Reshaping a Nanobody Against an HPr Family Phosphocarrier Protein

The starting design is a nanobody that rests its third binding loop, CDR3, across a strand and a helix of an HPr family phosphocarrier protein from a Christensenellaceae bacterium. All structures and binding outcomes here are computed, and none has been tested by experiment.

Target sequence: MKETPISIKSLLPFNRQQALRIVSKADNFRAQCLIKSKDGVINAKSVLGLMSLRPGDHRLSCNGVDEEQAHETLLELLSVMLSEK

Starting nanobody: QVQLVESGGGSVQAGGSLRLSCAASGNISNIAMMGWFRQGPGKEREGVASITVRGGTTYYTDSVKGRFTISQDNAKNTIYLQMNSLKPEDTAMYFCAGLLLSYGGILSPGLVNYWGRGTQVTVSS

This is the structural model for those sequences.
């Protein structure tokens, strides 16, 4: 399992287009990809889940055969989305 | 818009020490992490050390743990890399990096939003 804290407060809430971008990338991997917070766990492969994510302290968790590549790819996407604001 | 300026590089014999500095200027309010990368001859650029701007949490690649120390002076918008017990394998161009995403780990080049021009460190045997 590859899991790290992440700071994405300024991206939230995700709109549908942002959620679709994240799901599109996450679906390329076999790993389970979750965004964890004190309020619960959101599947990064779920558009509706991502759009429900609230500001706070988050952890990005990827678990599976390609967990390292999945984790890095999603971090890179989040970094790009931050630079676009 | 954001400028990162490294200094402190140079030549030193194995076992010696150097201290690198990186001053950030411009529109830096959204920088969440800063750190150091290095690129040796014929090698890919690799993360060395990083620090979160808020909270000051540090991360190091295994090959420098115990020898290198990253620190920050947020009043001067500057980070430092204290490099002790230098080895010839540490010879590289050292780059300052700024990230908009804060995360827990050693830096990947793909996460970097702003790069410095680099400062050369040469360690002779």
């Amino acid at each position: 399992m590859k899991e790290t804290p992440i700071s994405i407060k300024s991206l939230l809430p995700f709109n549908r287009q942002q959620a679709l971008r994240i799901v599109s990338k996450a679906d390329n991997f076999r790993a389970q990809c979750l965004i964890k917070s004190k309020d619960g766990v959101i599947n990064a492969k779920s558009v509706l889940g991502l759009m429900s994510l609230r500001p706070g302290d988050h952890r990005l968790s990827c678990n599976g055969v390609d967990e390292e590549q999945a984790h890095e790819t999603l971090l890179e996407l989040l970094s790009v989305m931050l630079s676009e604001k | 818009q954001v400028q990162l300026v490294e200094s402190g590089g140079g030549s030193v014999q194995a076992g010696g020490s150097l201290r690198l500095s990186c001053a950030a200027s411009g529109n830096i309010s959204n920088i969440a992490m800063m750190g150091w990368f290095r690129q040796g001859p014929g090698k890919e650029r690799e993360g060395v050390a990083s620090i979160t701007v808020r909270g000051g949490t540090t991360y190091y690649t295994d090959s420098v743990k115990g020898r290198f120390t990253i620190s920050q002076d947020n009043a001067k918008n500057t980070i430092y890399l204290q490099m002790n017990s230098l080895k010839p394998e540490d010879t590289a161009m050292y780059f300052c990096a700024g990230l908009l995403l804060s995360y827990g780990g050693i830096l990947s080049p793909g996460l970097v939003n702003y790069w410095g021009r680099g400062t050369q460190v040469t360690v002779s045997s």

Residues are numbered sequentially along each chain, not by an antibody scheme. The binder's Ser102 and Gly104 form backbone hydrogen bonds with the target strand at Ser7 and Pro5. Its Leu100, Leu101, Tyr103 and Leu111 lie against the helix, around Leu75 and Leu82, while its Ser108 hydrogen-bonds to Glu72 and its Leu111 and Asn113 to Ser79. Each variant carries one binder mutation and is compared with the reference, the best design so far.

S102F puts an aromatic ring on the serine that pairs with the backbone of the target's Ser7. By the model, this variant is far less likely to bind. It has no reliable docked arrangement, perhaps because the ring cannot fit where the two backbones draw close.

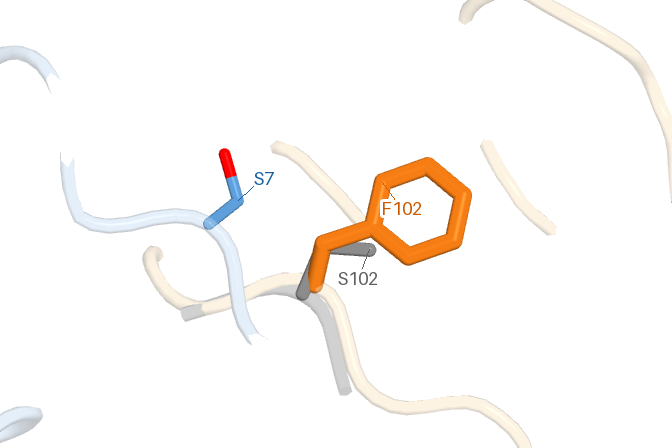
S102F near the target's Ser7, with the old side chain in gray, the new one in orange and target residues in blue. Each close-up shows one of several predicted models, with close polar atoms joined by dashes; only those that persist from model to model count as bonds in the text.

L101P replaces a leucine lying against the target's Leu75, Ser79 and Leu82. Predicted binding is sharply reduced, and the model cannot place the nanobody with confidence. Proline offers less hydrophobic reach and constrains the backbone, and either could unsettle the loop.

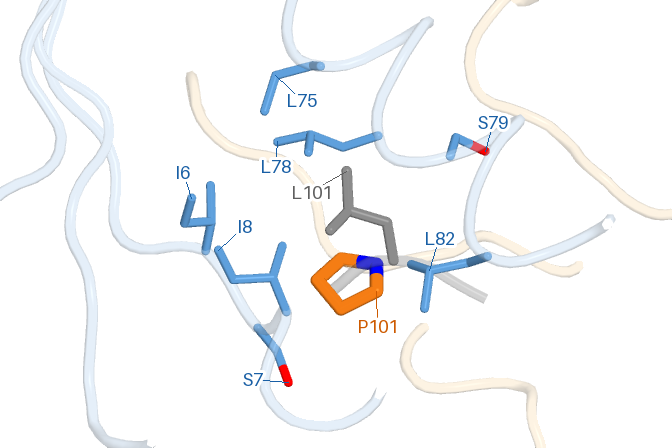
L101P laid onto the earlier design's pose, with the target's Ile6, Ile8, Leu75 and Leu82 among the residues drawn.

G104R adds a long, charged side chain to the glycine bonded to the target's Pro5. The mutation is expected to hurt badly. No dependable complex emerges, which suggests that the loop needs glycine's small size or conformational freedom here.

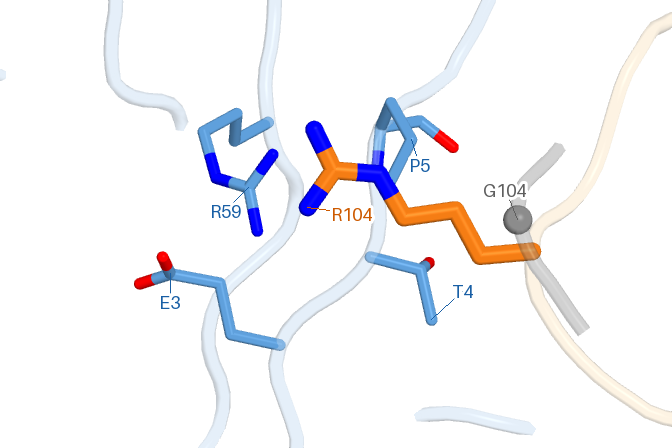
G104R laid onto the earlier design's pose, beside the target's Glu3, Thr4, Pro5 and Arg59.

V53T, in CDR2, exchanges a methyl group for a hydroxyl on a valine with no lasting target contact. Predicted binding is improved, and this variant becomes the reference. Thr53 hydrogen-bonds to the target's Lys9, and CDR1 joins in: Asn30 bonds to Ser10 and touches Leu11, while the backbone of Ile31 bonds to Lys9. Although the binder's Leu101 loses contact with Leu82, the hydroxyl seems to secure a second foothold on the target loop just beyond the strand.

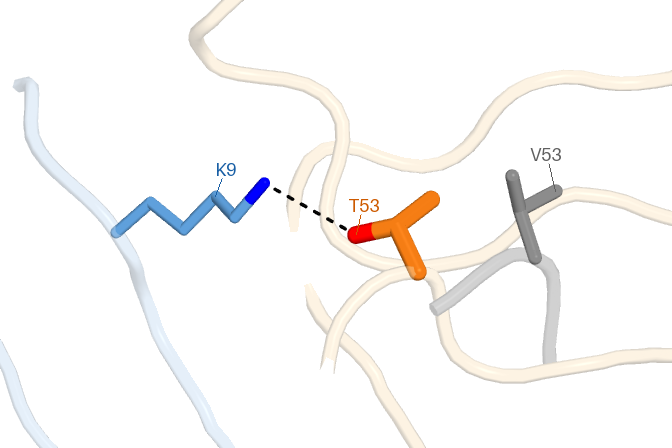
V53T beside the target's Lys9.

G55T alters a nearby CDR2 glycine that has no steady partner on the target. Predicted binding is essentially unchanged, and the reference stays. The threonine finds no partner either, so this position probably lies outside the interface.

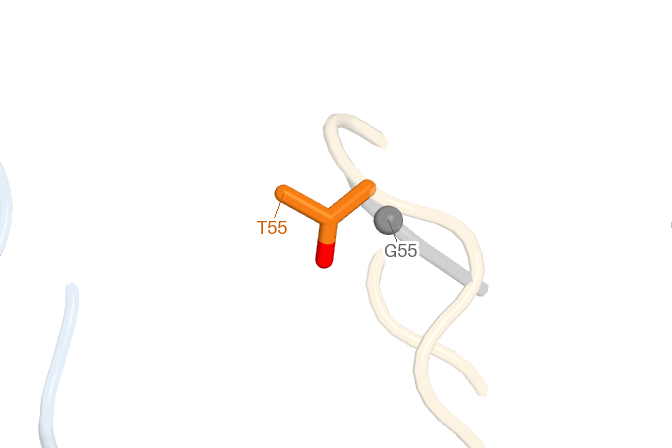
G55T, with no target residue close enough to be drawn.

Y103W enlarges a CDR3 ring that rests on the target's Thr4 and Leu75. The variant is about as likely to bind, by the model, and is not adopted. Tryptophan also reaches Ile6 and His71, and the binder's Leu101 picks up Leu78, but the wider contact brings no evident benefit.

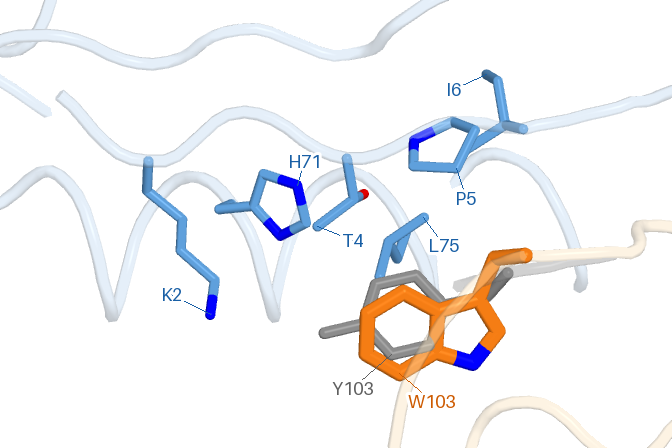
Y103W near the target's Thr4, Ile6, His71 and Leu75.

T53A trims the threonine that hydrogen-bonds to the target's Lys9. A large loss of predicted binding follows. Alanine makes no steady contact, and the interactions of the binder's Asn30 and Ile31 vanish too, despite added packing by Leu101. Since neither valine nor alanine holds these contacts, the hydroxyl is the likely organizer of this patch, and Thr53 is kept.

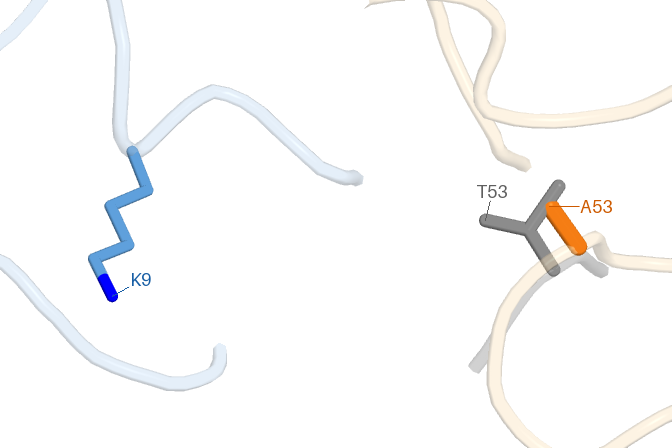
T53A beside the target's Lys9.

L100V shortens a leucine that touches the target's Leu11, Leu82 and Ser83. This is expected to hurt, and the leucine stays. Valine still meets both target leucines but no longer Ser83, so it probably covers the patch less fully.

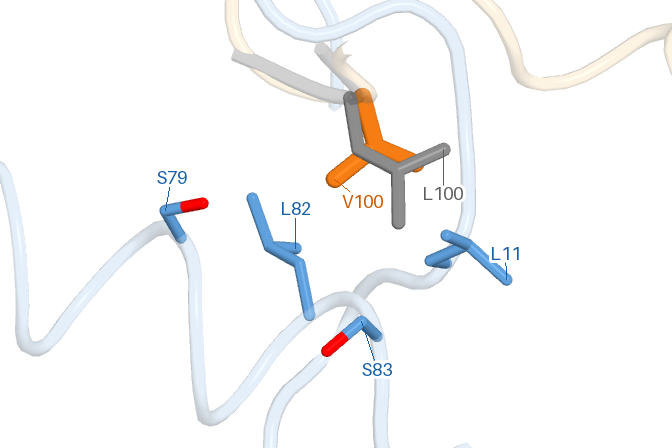
L100V among the target's Leu11, Ser79, Leu82 and Ser83.

S102M places a flexible, unbranched side chain on the serine that both bonds to and lies against the target's Ser7. Predicted binding falls steeply, and the docking becomes uncertain. Flexibility apparently does not make up for extra bulk beside the strand.

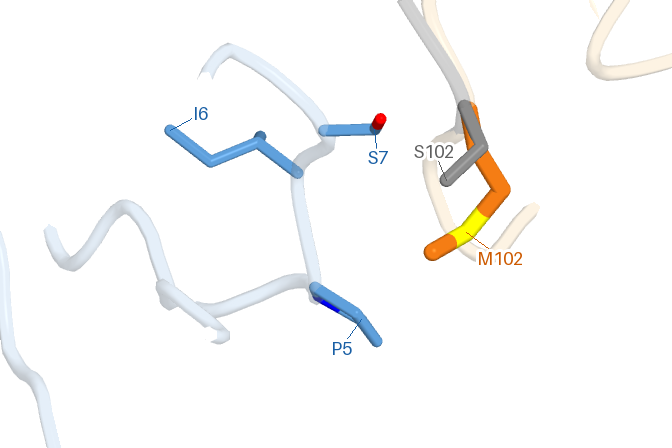
S102M near the target's Pro5, Ile6 and Ser7.

In the reference, the binder's Leu101 nestles against the target's Ile6, Ile8 and Leu75, and L101Y makes it aromatic. The model rates this variant much less likely to bind and finds no trustworthy placement. The hydrophobic space between strand and helix may be too tight for a ring bearing a hydroxyl.

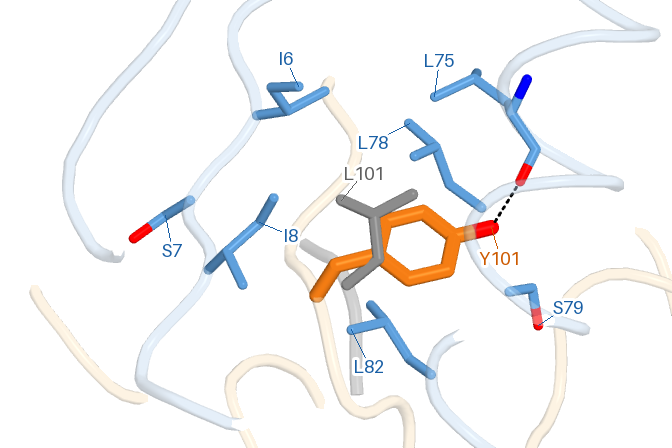
L101Y with the target's Ile6, Ile8, Leu75 and neighboring residues.

G110R introduces a positive charge at a CDR3 glycine that only grazes the target's Glu76. The mutation is expected to help, and it joins V53T in the reference. Arg110 lies along Glu76 and forms a salt bridge with it. The gain plausibly comes from a long, basic side chain reaching an acidic part of the helix.

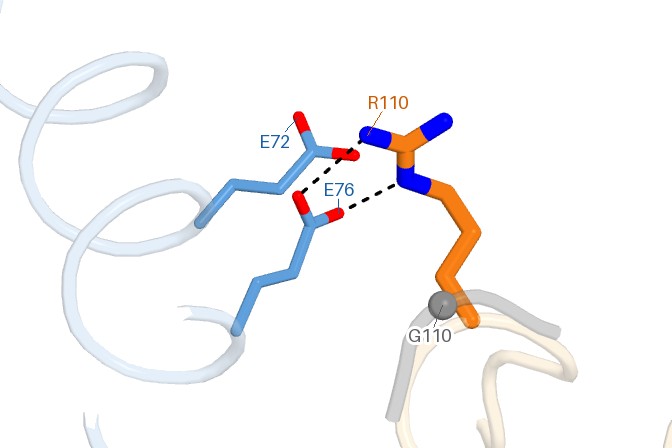
G110R near the target's Glu72 and Glu76.

Y103T exchanges the ring resting on the target's Leu75 for a small polar side chain. This variant is more likely to bind, by the model, and becomes the reference. Thr103 only brushes Pro5 and Leu75. The binder's Gly104 loses its backbone bond to Pro5, while Ile106 settles against Thr4. The loop may sit more comfortably without a ring, but the contacts alone do not explain the gain.

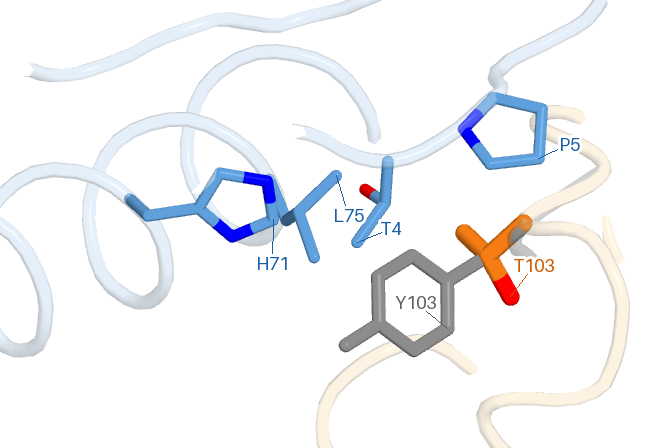
Y103T near the target's Thr4, Pro5, His71 and Leu75.

L101N substitutes a polar amide of broadly similar size for the leucine touching the target's Ile6, Ile8 and Leu75. Predicted binding is greatly reduced, with no well-defined complex. Burying an amide among these hydrophobic groups is probably costly, so size alone seems insufficient.

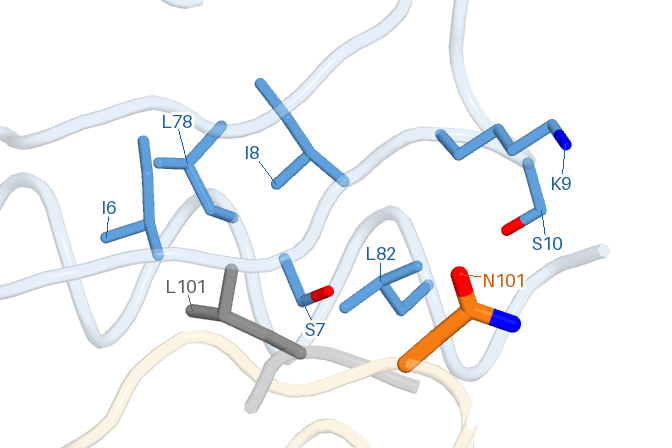
L101N with the target's Ile6, Ile8, Leu78 and Leu82 among the residues drawn.

S29K lengthens a CDR1 serine whose contact with the target's Lys9 is a backbone hydrogen bond. The model sees little difference in binding, and the serine is retained. Lys29 makes only glancing contact with Lys9, suggesting that the original bond contributes little.

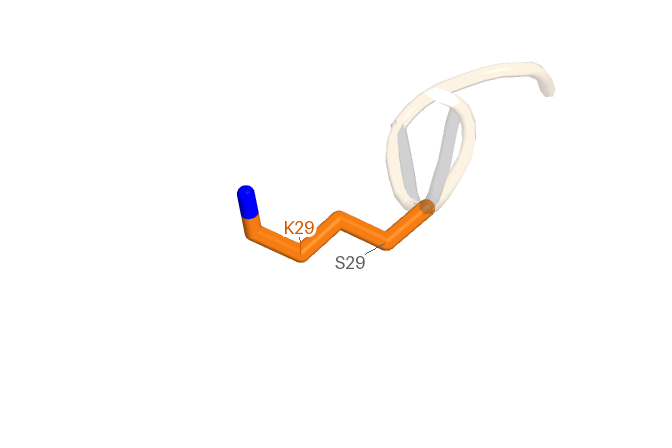
S29K, with no target residue close enough to be drawn.

L111M replaces a leucine that lies on the target's Leu75 and Glu76 and bonds through its backbone to Ser79. The change is expected to hurt considerably. Methionine keeps the packing, but the bond to Ser79 disappears, as does the contact of the binder's Ile106 with Thr4. New contacts from Thr103 to Leu75 and a salt bridge from Arg110 to Glu72 do not compensate. Leucine's branched shape may be what holds this stretch of backbone in position.

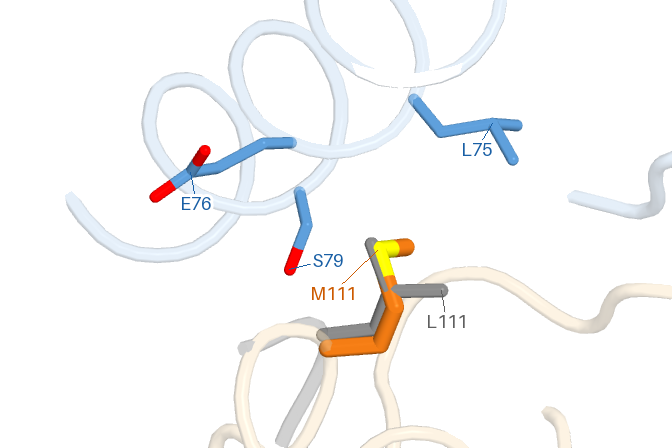
L111M beside the target's Leu75, Glu76 and Ser79.

S102V puts a small, branched, nonpolar residue in place of the serine paired with the target's Ser7. Binding is far less likely, by the model, which settles on no convincing arrangement. Phenylalanine, methionine and valine are all larger than serine and all lack its hydroxyl, so crowding, lost polarity or both could be responsible.

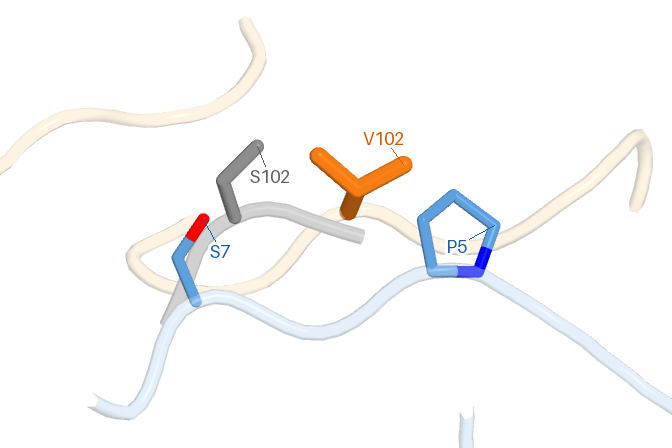
S102V near the target's Pro5 and Ser7.

L101H brings a polar ring to the position against the target's Ile6, Ile8 and Leu75. Predicted binding drops heavily, and the nanobody's placement is again uncertain. Together with proline, tyrosine and asparagine, histidine points to a site that needs both the shape and the hydrophobicity of leucine.

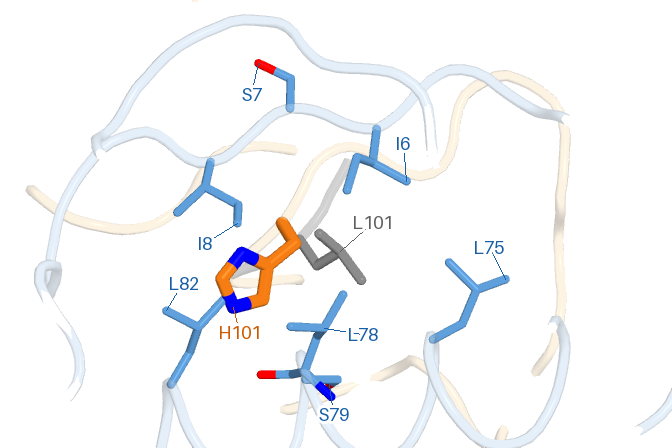
L101H laid onto the earlier design's pose, with the target's Ile6, Ile8, Leu75 and neighboring residues.

L100V is now made in a reference carrying Arg110 and Thr103, where the leucine still touches the target's Leu11, Leu82 and Ser83. Predicted binding is reduced, as before. Valine again misses Ser83, and the binder's Asn30 loses its bond to Ser10. Asn113 takes up contact with Ser83 and Leu101 with Leu82, but these apparently cannot replace the longer side chain.

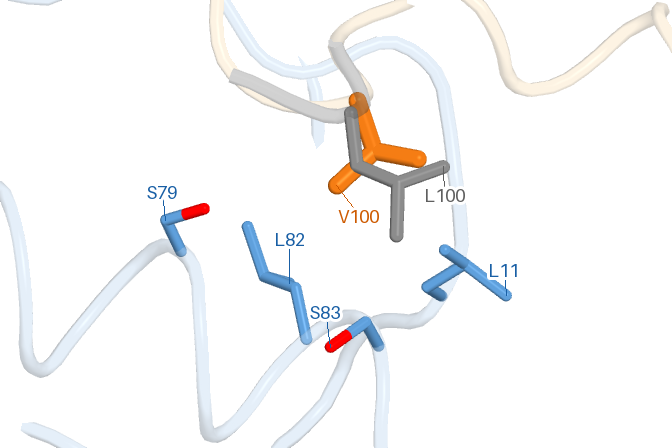
L100V near the target's Leu11, Ser79, Leu82 and Ser83.

The best design overall combines V53T, G110R and Y103T. By the model it is far more likely to bind than the starting design, and its interface is predicted with confidence.

Final nanobody: QVQLVESGGGSVQAGGSLRLSCAASGNISNIAMMGWFRQGPGKEREGVASITTRGGTTYYTDSVKGRFTISQDNAKNTIYLQMNSLKPEDTAMYFCAGLLLSTGGILSPRLVNYWGRGTQVTVSS

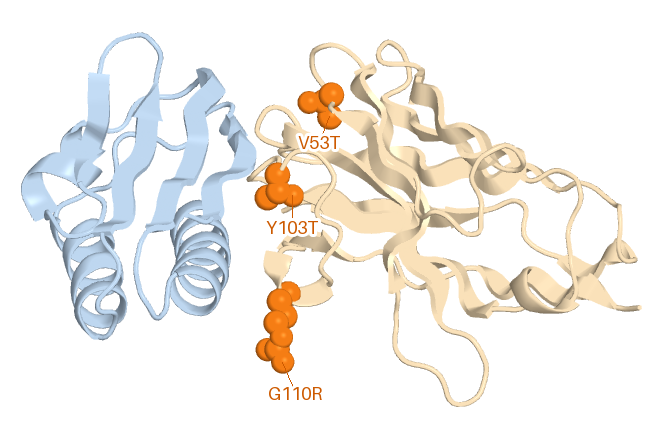
The final complex, with the target in pale blue, the binder in pale orange and side chains that differ from the start as orange spheres.

For this target, the predictions favor a CDR3 that fits closely between strand and helix. The binder's Leu101 sits against Ile6, Ile8 and Leu75, its Leu100 spans Leu11, Leu82 and Ser83, and its Leu111 lies on Leu75 and Glu76 with its backbone bonded to Ser79. Ser102, small and polar, pairs with the target's Ser7. Around this core, the model prefers a hydroxyl at binder position 53 for Lys9, supported by Asn30 and Ile31, an arginine at 110 facing Glu76, and threonine over an aromatic ring at 103. The final model also has the binder's Asn113 bonded to Ser79 and Arg54 in a salt bridge with Asp57, though neither is tested by mutation.

The predictions weigh against proline, rings or polar groups at binder position 101, larger nonpolar residues at 102, valine at 100, methionine at 111, alanine at 53 and, at least in the starting loop, arginine at 104. The substitutions tried at 29 and 55 make little difference.